# Substitutions in a minibinder for an acyl-CoA thioester hydrolase

Our target is an acyl-CoA thioester hydrolase from Pseudomonadota. The site we are looking at combines an exposed strand, a neighboring helix and nearby loops, and against it sits a minibinder of 76 residues.

Target sequence: MEAVPTFPEIQEAVTSDDSHPLHDFTVIYPQQVEWGDMDTFGHVNNVVYYEYSQNARIYYNRRLGLFNEKTFSVMAASSCRYLTPVAYPDTLWIGVKVKKIGNSSLVHEYTYYSTALKKVVAIGESVLVYLDKLSGQKKPIDETQKKPLQH

Starting binder: SKMEDLVFYTSILRFKEGDTWYYRFKLRVEDENGNIIYEGTTIEKENENSSPYSQHRKALKRIDKEEGGKFYYFFN

Structure prediction before any mutation:
């Protein structure tokens, strides 16, 4: 349907600087911080970061041509370490990579870089388990889908 | 200030016991040297009428409230 957007200016900025925290990430998603994401203390609420990682993971899969709307998975675990509070206005560049590939599971790692603060503000993980929708049993990940994840 | 030097960590684990799904929500607070100054955990039955994130947010507020609200800016 609609083409997956790309952000060549972001990739150029991070690949041209070996010291950039996102230098080694091939997929980076620019998440806008919305005014409505703020809590009453003026910072992005901590659970909103999980929504940001979901957006970034969906983008990651689409960019790599992996998994589609017919893929069935459940989130078995998720976590986030918060290093520096984030406030509107900001854009978080979220680097996404696969940390571990299991037979029927993936562990994603998320690195949140604040363009306003110019530093990493949070690090997250998610564990997804892939299932056969009809049986509910774990479904092995195809080797054709594992190969792009190893980069 | 001291509060600005703290590192917060939260996690969600979904697990099943019998025919019922549960969440385990964890909060850990570390100082700048990595020392754990607080760690709390709560287990709740999955609320089918609420997102896991909404349920997580309420659980964290409850944990902080039991600690006297010292981390309130993180949990609102």
């Amino acid at each position: 349907m609609e083409a997956v957007p790309t952000f060549p200016e972001i990739q150029e900025a991070v690949t041209s600087d070996d010291s950039h925290p996102l230098h080694d990430f091939t997929v980076i998603y620019p998440q806008q911080v919305e005014w409505g994401d703020m809590d009453t203390f003026g910072h992005v609420n901590n659970v909103v970061y999980y929504e940001y990682s979901q957006n970034a993971r969906i983008y990651y899969n689409r960019r790599l041509g992996l998994f589609n709307e017919k893929t069935f998975s459940v989130m078995a675990a998720s976590s986030c370490r918060y290093l520096t509070p984030v406030a509107y206005p900001d854009t978080l560049w979220i680097g996404v990579k696969v940390k571990k590939i299991g037979n029927s599971s993936l562990v994603h790692e998320y690195t949140y870089y604040s363009t306003a603060l110019k530093k990493v503000v949070a690090i997250g993980e998610s564990v997804l388990v892939y299932l056969d929708k009809l049986s509910g049993q774990k479904k092995p990940i195809d080797e054709t889908q594992k190969k792009p994840l190893q980069h | 200030s001291k509060m600005e030097d703290l590192v917060f960590y939260t996690s969600i684990l979904r697990f099943k016991e019998g025919d019922t799904w549960y969440y385990r929500f964890k909060l850990r607070v570390e100082d700048e040297n990595g020392n754990i100054i607080y760690e709390g955990t709560t287990i709740e039955k999955e609320n089918e009428n609420s997102s896991p994130y909404s349920q997580h947010r309420k659980a964290l507020k409850r944990i902080d409230k039991e600690e006297g609200g010292k981390f309130y800016y993180f949990f609102n």

The binder's first strand pairs with the target's strand through backbone hydrogen bonds to A76, S78, C80 and Y82. Its first helix meets target V47 and Y50, and its second reaches target F41 and N46. Nothing here is measured: every structure and every effect on binding is a prediction.

## R14W

We begin on the binder's first strand, replacing R14 with tryptophan. The arginine shares a backbone hydrogen bond with target A76.

This design is expected to bind about as well as the start, so we keep arginine. Tryptophan preserves the bond and lies against target M75, A76 and A77, but touching more surface brings no predicted advantage.

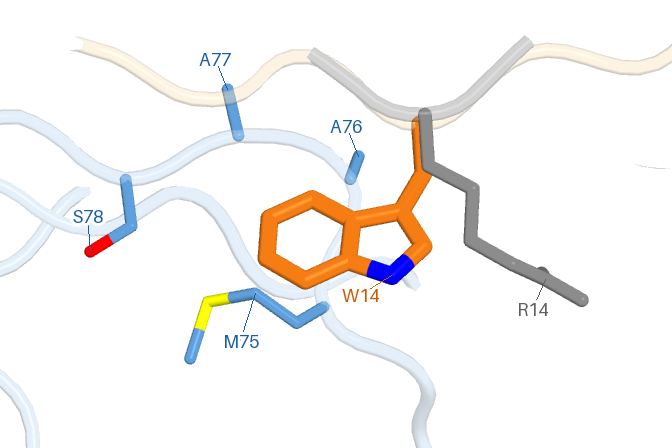
R14W beside target M75, A76, A77 and S78, with the old side chain gray, the new one orange and the target's residues blue. Throughout, dashed lines are the polar contacts of just the one model drawn; the text goes by what most predictions agree on, which may be fewer bonds.

## R57L

On the binder's first helix, R57 rests against target V47. Here it becomes leucine.

Predicted binding is essentially unchanged, and the start remains the best design so far. Leucine also touches V47, which suggests that this contact needs no positive charge.

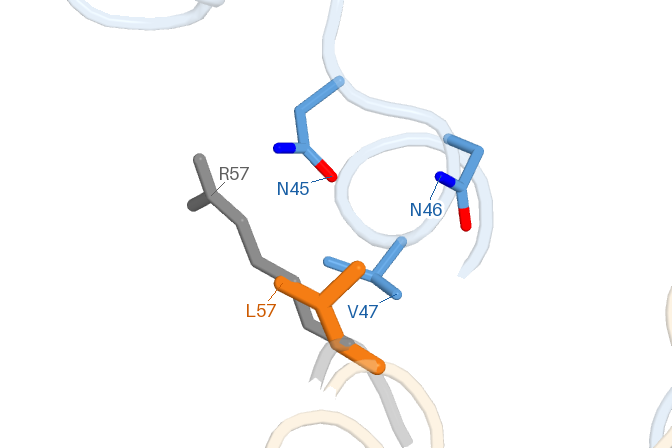
R57L near target N45, N46 and V47.

## I12L

Binder I12, in the first strand, pairs its backbone with target S78. Leucine has the same atoms but branches one carbon farther from the backbone.

The result is expected to be a stronger binder, and we carry I12L forward. L12 keeps the hydrogen bond and now also nestles against S78, while binder Y53 gains a contact with target V47. Moving the branch may let the two surfaces settle together more closely.

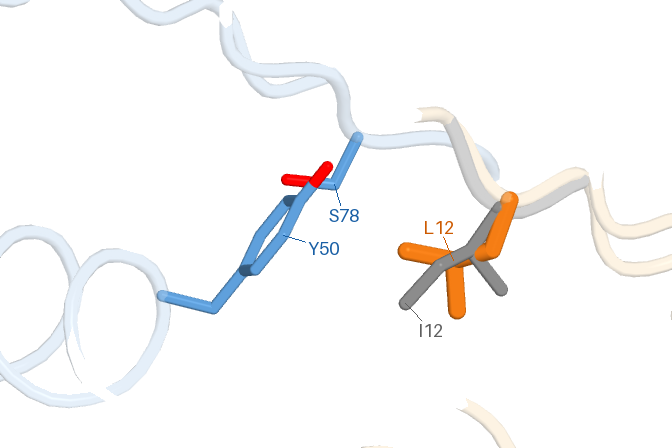
I12L with target Y50 and S78.

## R14F

Now phenylalanine replaces binder R14. In the best design so far, the arginine both touches target A76 and bonds to its backbone.

We expect a weaker binder from this substitution, so arginine stays. Phenylalanine retains both interactions, which leaves the loss unexplained. We cannot simply blame an aromatic ring, since tryptophan is tolerated in the starting design.

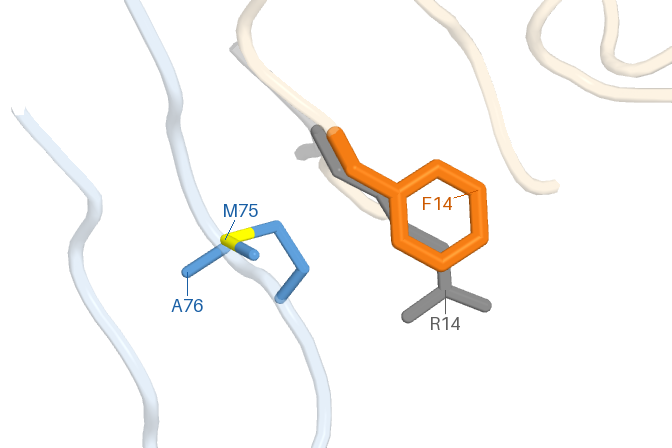
R14F beside target M75 and A76.

## H56L

Binder H56 faces target V47 and Y50 from the first helix, touching both. This design puts leucine there.

It is expected to be a stronger binder, making I12L+H56L the best design so far. Leucine touches the same residues, although binder Y53 loses its contact with V47. The likely reason for the gain is chemical: a valine and a tyrosine ring offer a largely nonpolar surface, and leucine can cover it without taking polar nitrogens away from water.

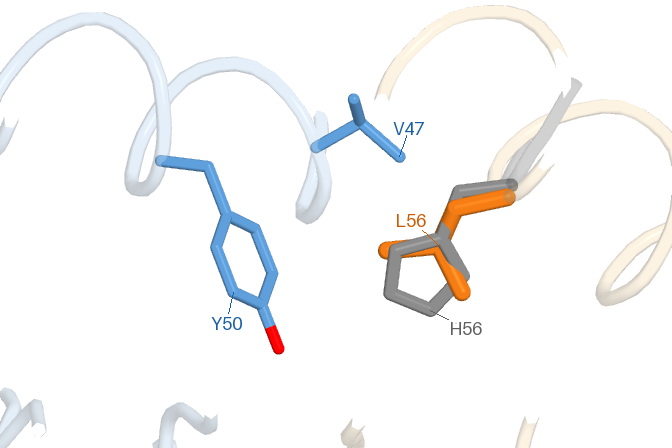
H56L facing target V47 and Y50.

## T10Y

In the middle of the binder's first strand, T10 becomes tyrosine. The threonine pairs with the backbone of target C80, forms hydrogen bonds with Y50 and Y82, and sits against Y82.

This design is expected to be a far weaker binder, and we keep threonine. The prediction no longer places the binder reliably, so there are no new contacts to read. Probably the short threonine holds its hydroxyl just where the target's tyrosines can use it, in a space too tight for a ring.

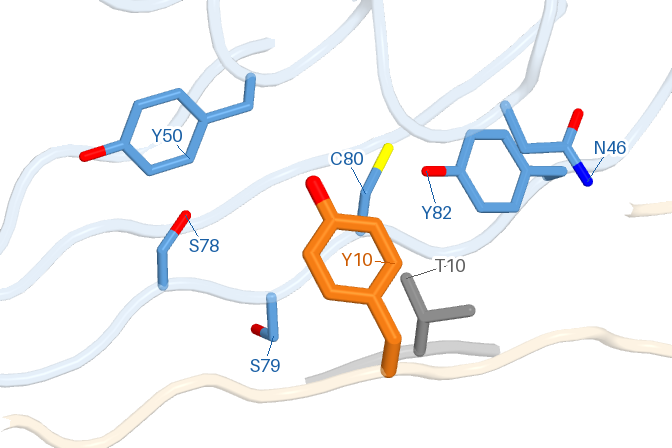
T10Y among target N46, Y50, S78, S79, C80 and Y82.

## Y9E

Next door on the strand, binder Y9 lies across target S79 and R81. Glutamate takes its place.

A stronger binder is expected, so Y9E joins I12L+H56L. Glutamate gives up S79 but stays against R81 and forms a salt bridge with it. Binder R28 also no longer sits close to that arginine, while binder F8 loses its packing against target Y82. The gain plausibly comes from adding an opposite charge and easing repulsion between like charges.

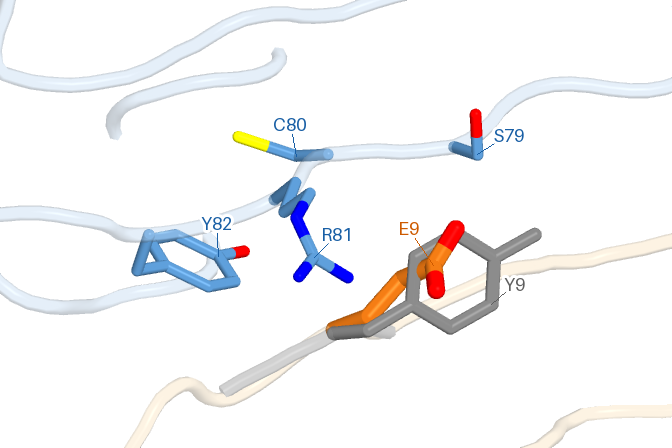
Y9E alongside target S79, C80, R81 and Y82.

## F74L

Over on the second helix, binder F74 touches target N46 and Y82 and makes a backbone hydrogen bond to N46. What happens with leucine?

Expected binding stays about level, and phenylalanine remains. L74 has no lasting contact with the target, and the salt bridge from binder E9 disappears. Meanwhile binder V7 picks up target L83, and binder F8 picks up N46 and Y82, which may offset those losses.

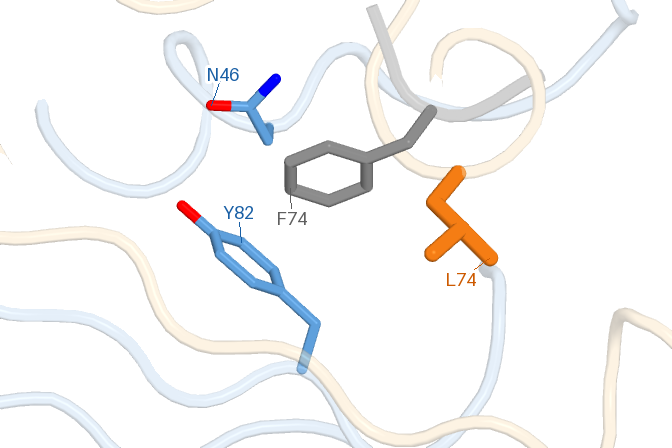
F74L near target N46 and Y82.

## Y53V

Binder Y53, on the first helix, leans against target Y50. This substitution shrinks it to valine.

The design is expected to be neither a stronger nor a weaker binder, and we keep tyrosine. Valine still reaches Y50, so the contact does not appear to require a ring on the binder's side.

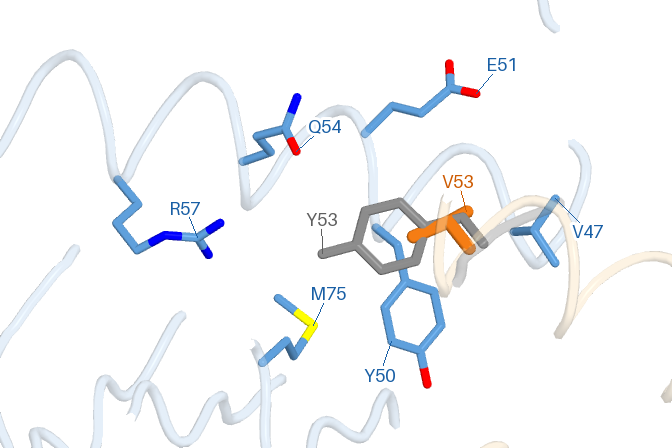
Y53V with the target's V47, Y50, E51, Q54, R57 and M75.

## F8L

Back on the first strand, leucine replaces binder F8, whose backbone pairs with target Y82.

Predicted binding hardly moves, so F8 stays. The backbone bond survives, as we might anticipate for a bond that uses no side-chain atoms. Binder Y73 gains target H43 while binder F74 stops packing against N46 and Y82, changes that may roughly cancel.

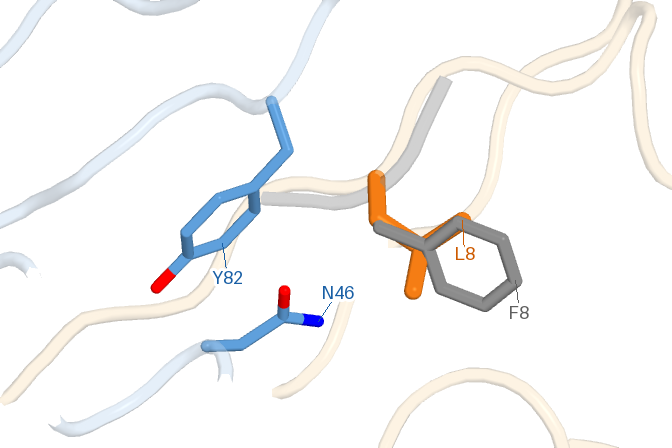
F8L beside target N46 and Y82.

## R57K

In the best design so far, binder R57 touches target V47 and also forms a hydrogen bond with N45. Lysine keeps the charge on a shorter side chain.

We expect an equally good binder, and leave arginine in place. Lysine holds on to V47 but loses the bond to N45, suggesting that this bond contributes little overall.

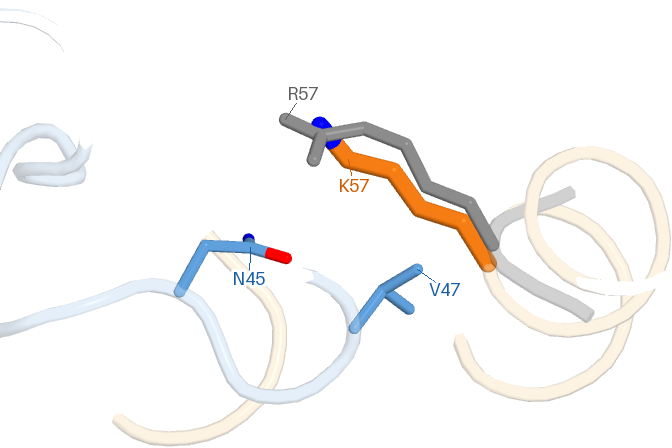
R57K near target N45 and V47.

## S50E

Binder S50 sits in a loop and has no consistent contact with the target. It becomes glutamate, adding a negative charge.

Binding is predicted to be much the same, so serine stays. The glutamate finds no steady partner either. Compare Y9E: an acid seems useful when it has a particular positive group to meet.

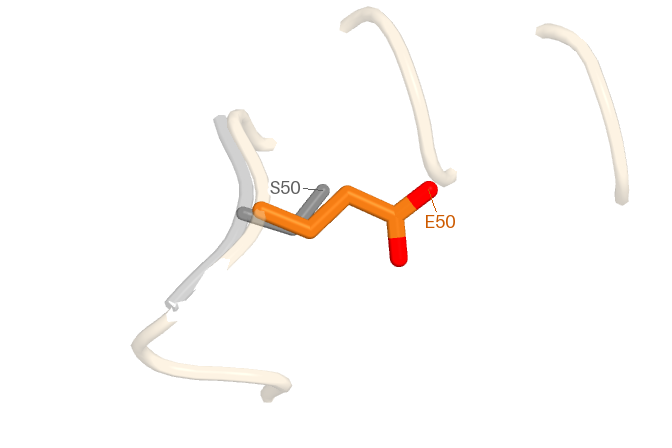
S50E, with no target residue close enough to be drawn.

## Y23V

On the binder's second strand, Y23 also lacks a steady target contact. Here it is exchanged for valine.

This is expected to be a weaker binder, and we retain tyrosine. Valine makes no lasting contact itself, but binder R14 loses its packing against target A76. One possibility is that the large tyrosine supports the binder's fold and helps position the first strand.

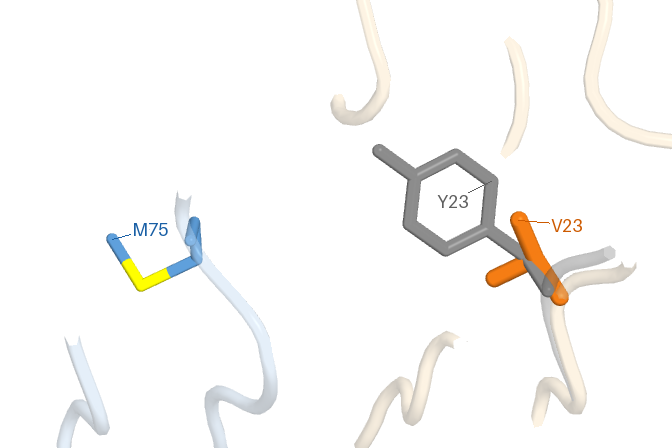
Y23V with target M75.

## Y72R

Binder Y72, on the second helix, rests on F41 in a target loop. Arginine replaces its ring with a long, charged chain.

The expected strength of binding is similar, and Y72 is kept. Arginine still lies against F41, perhaps because its carbon chain and flat tip can also cover an aromatic face.

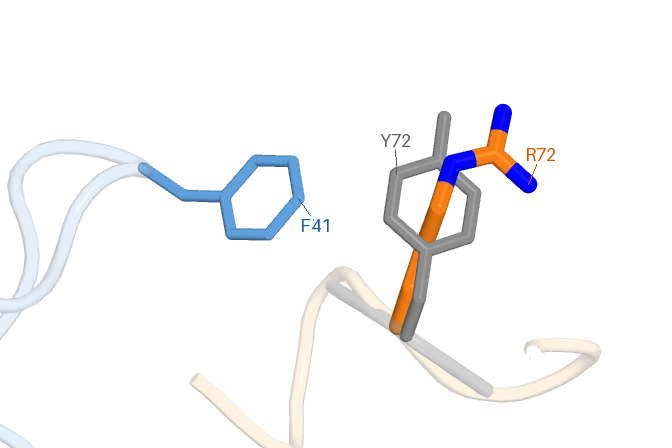
Y72R next to target F41.

## Y53L

We return to binder Y53 and its contact with target Y50, this time with leucine.

The design is predicted to match the best design so far, which stays as it is. Leucine touches target Y50 and E51, and binder R57 gains a salt bridge with E51. Why that brings no benefit is unclear, though water may compete for the charges.

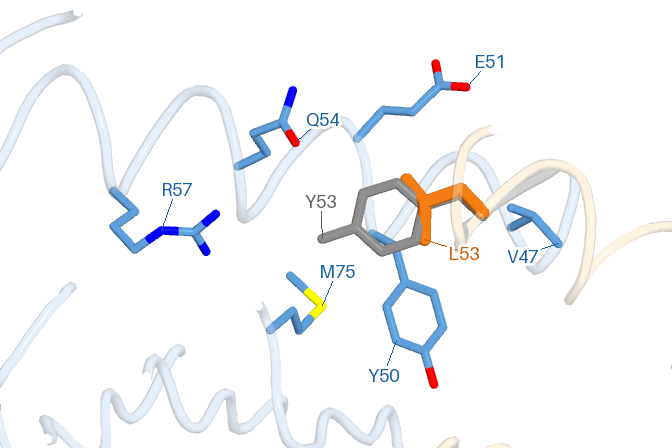
Y53L among the target's V47, Y50, E51, Q54, R57 and M75.

## N76L

At the binder's C-terminus, the loop residue N76 touches target F41. Leucine offers a nonpolar side chain of similar size.

We expect no real change in binding, so asparagine remains. Leucine contacts target D39 as well as F41, but a chain end may be too mobile to profit from extra packing.

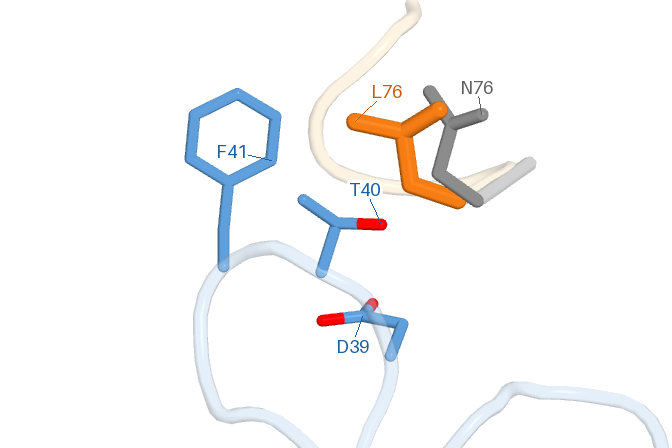
N76L beside target D39, T40 and F41.

## Y53N

Now binder Y53, which lies against target Y50, becomes a small, polar asparagine.

A comparable binder is expected, and tyrosine is retained. Asparagine only grazes target V47, Y50, E51 and Q54. Taken with valine and leucine, this suggests that the side chain at position 53 carries little of the interface.

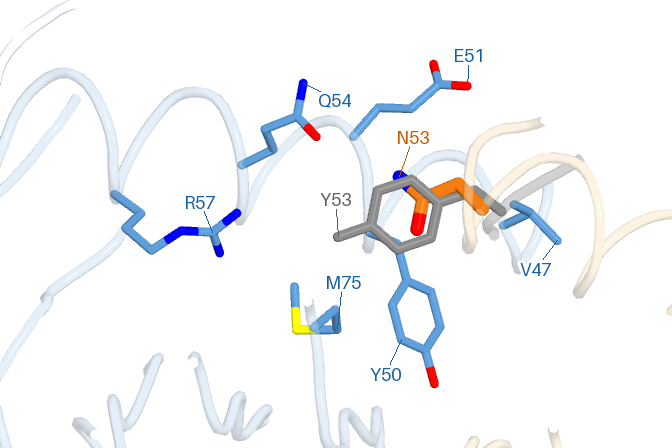
Y53N near the target's V47, Y50, E51, Q54, R57 and M75.

## F8Y

Binder F8 shares a backbone hydrogen bond with target Y82. Tyrosine adds a hydroxyl to its ring.

Predicted binding holds steady, and we keep phenylalanine. The backbone bond remains and the hydroxyl adds no target contact. As with leucine, the strand pairing seems to matter more here than the exact side chain.

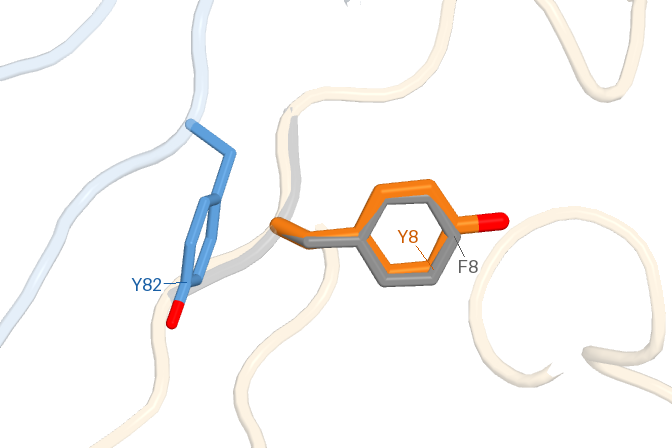
F8Y next to target Y82.

## Y9E+I12L+H56L

The best design overall carries Y9E+I12L+H56L. It is expected to be a far stronger binder than the start, and its interface is predicted with confidence.

Final binder: SKMEDLVFETSLLRFKEGDTWYYRFKLRVEDENGNIIYEGTTIEKENENSSPYSQLRKALKRIDKEEGGKFYYFFN

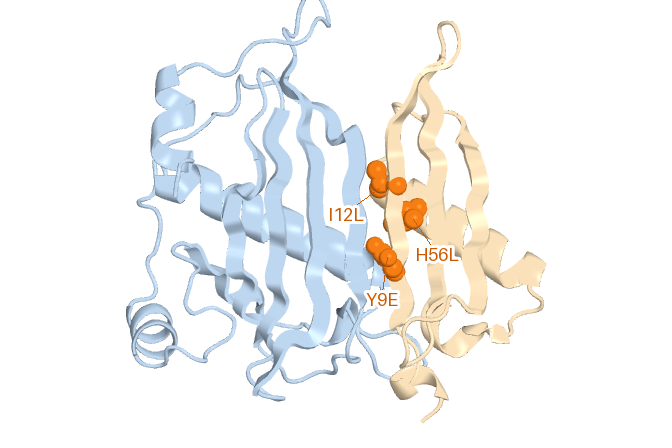
The whole final complex, with the target pale blue, the binder pale orange and the side chains of Y9E+I12L+H56L as orange spheres.

So what does this target want? The predictions favor a binder strand that pairs with the target from A76 to Y82, using the backbone at binder positions 8, 10, 12 and 14. Along that strand, they favor glutamate at 9, joining binder E30 at target R81; a small, hydrogen-bonding threonine at 10, for target Y50 and Y82; and leucine at 12, against target A77 and S78. On the first helix, they favor a nonpolar leucine at 56 to cover target V47 and Y50.

Binder positions 8, 50, 53, 57, 72, 74 and 76 tolerate the substitutions tried, with no predicted gain even where new contacts appear. The predictions argue against phenylalanine at 14, against trimming Y23 to valine despite its lack of steady target contacts, and most strongly against a bulky tyrosine in place of T10.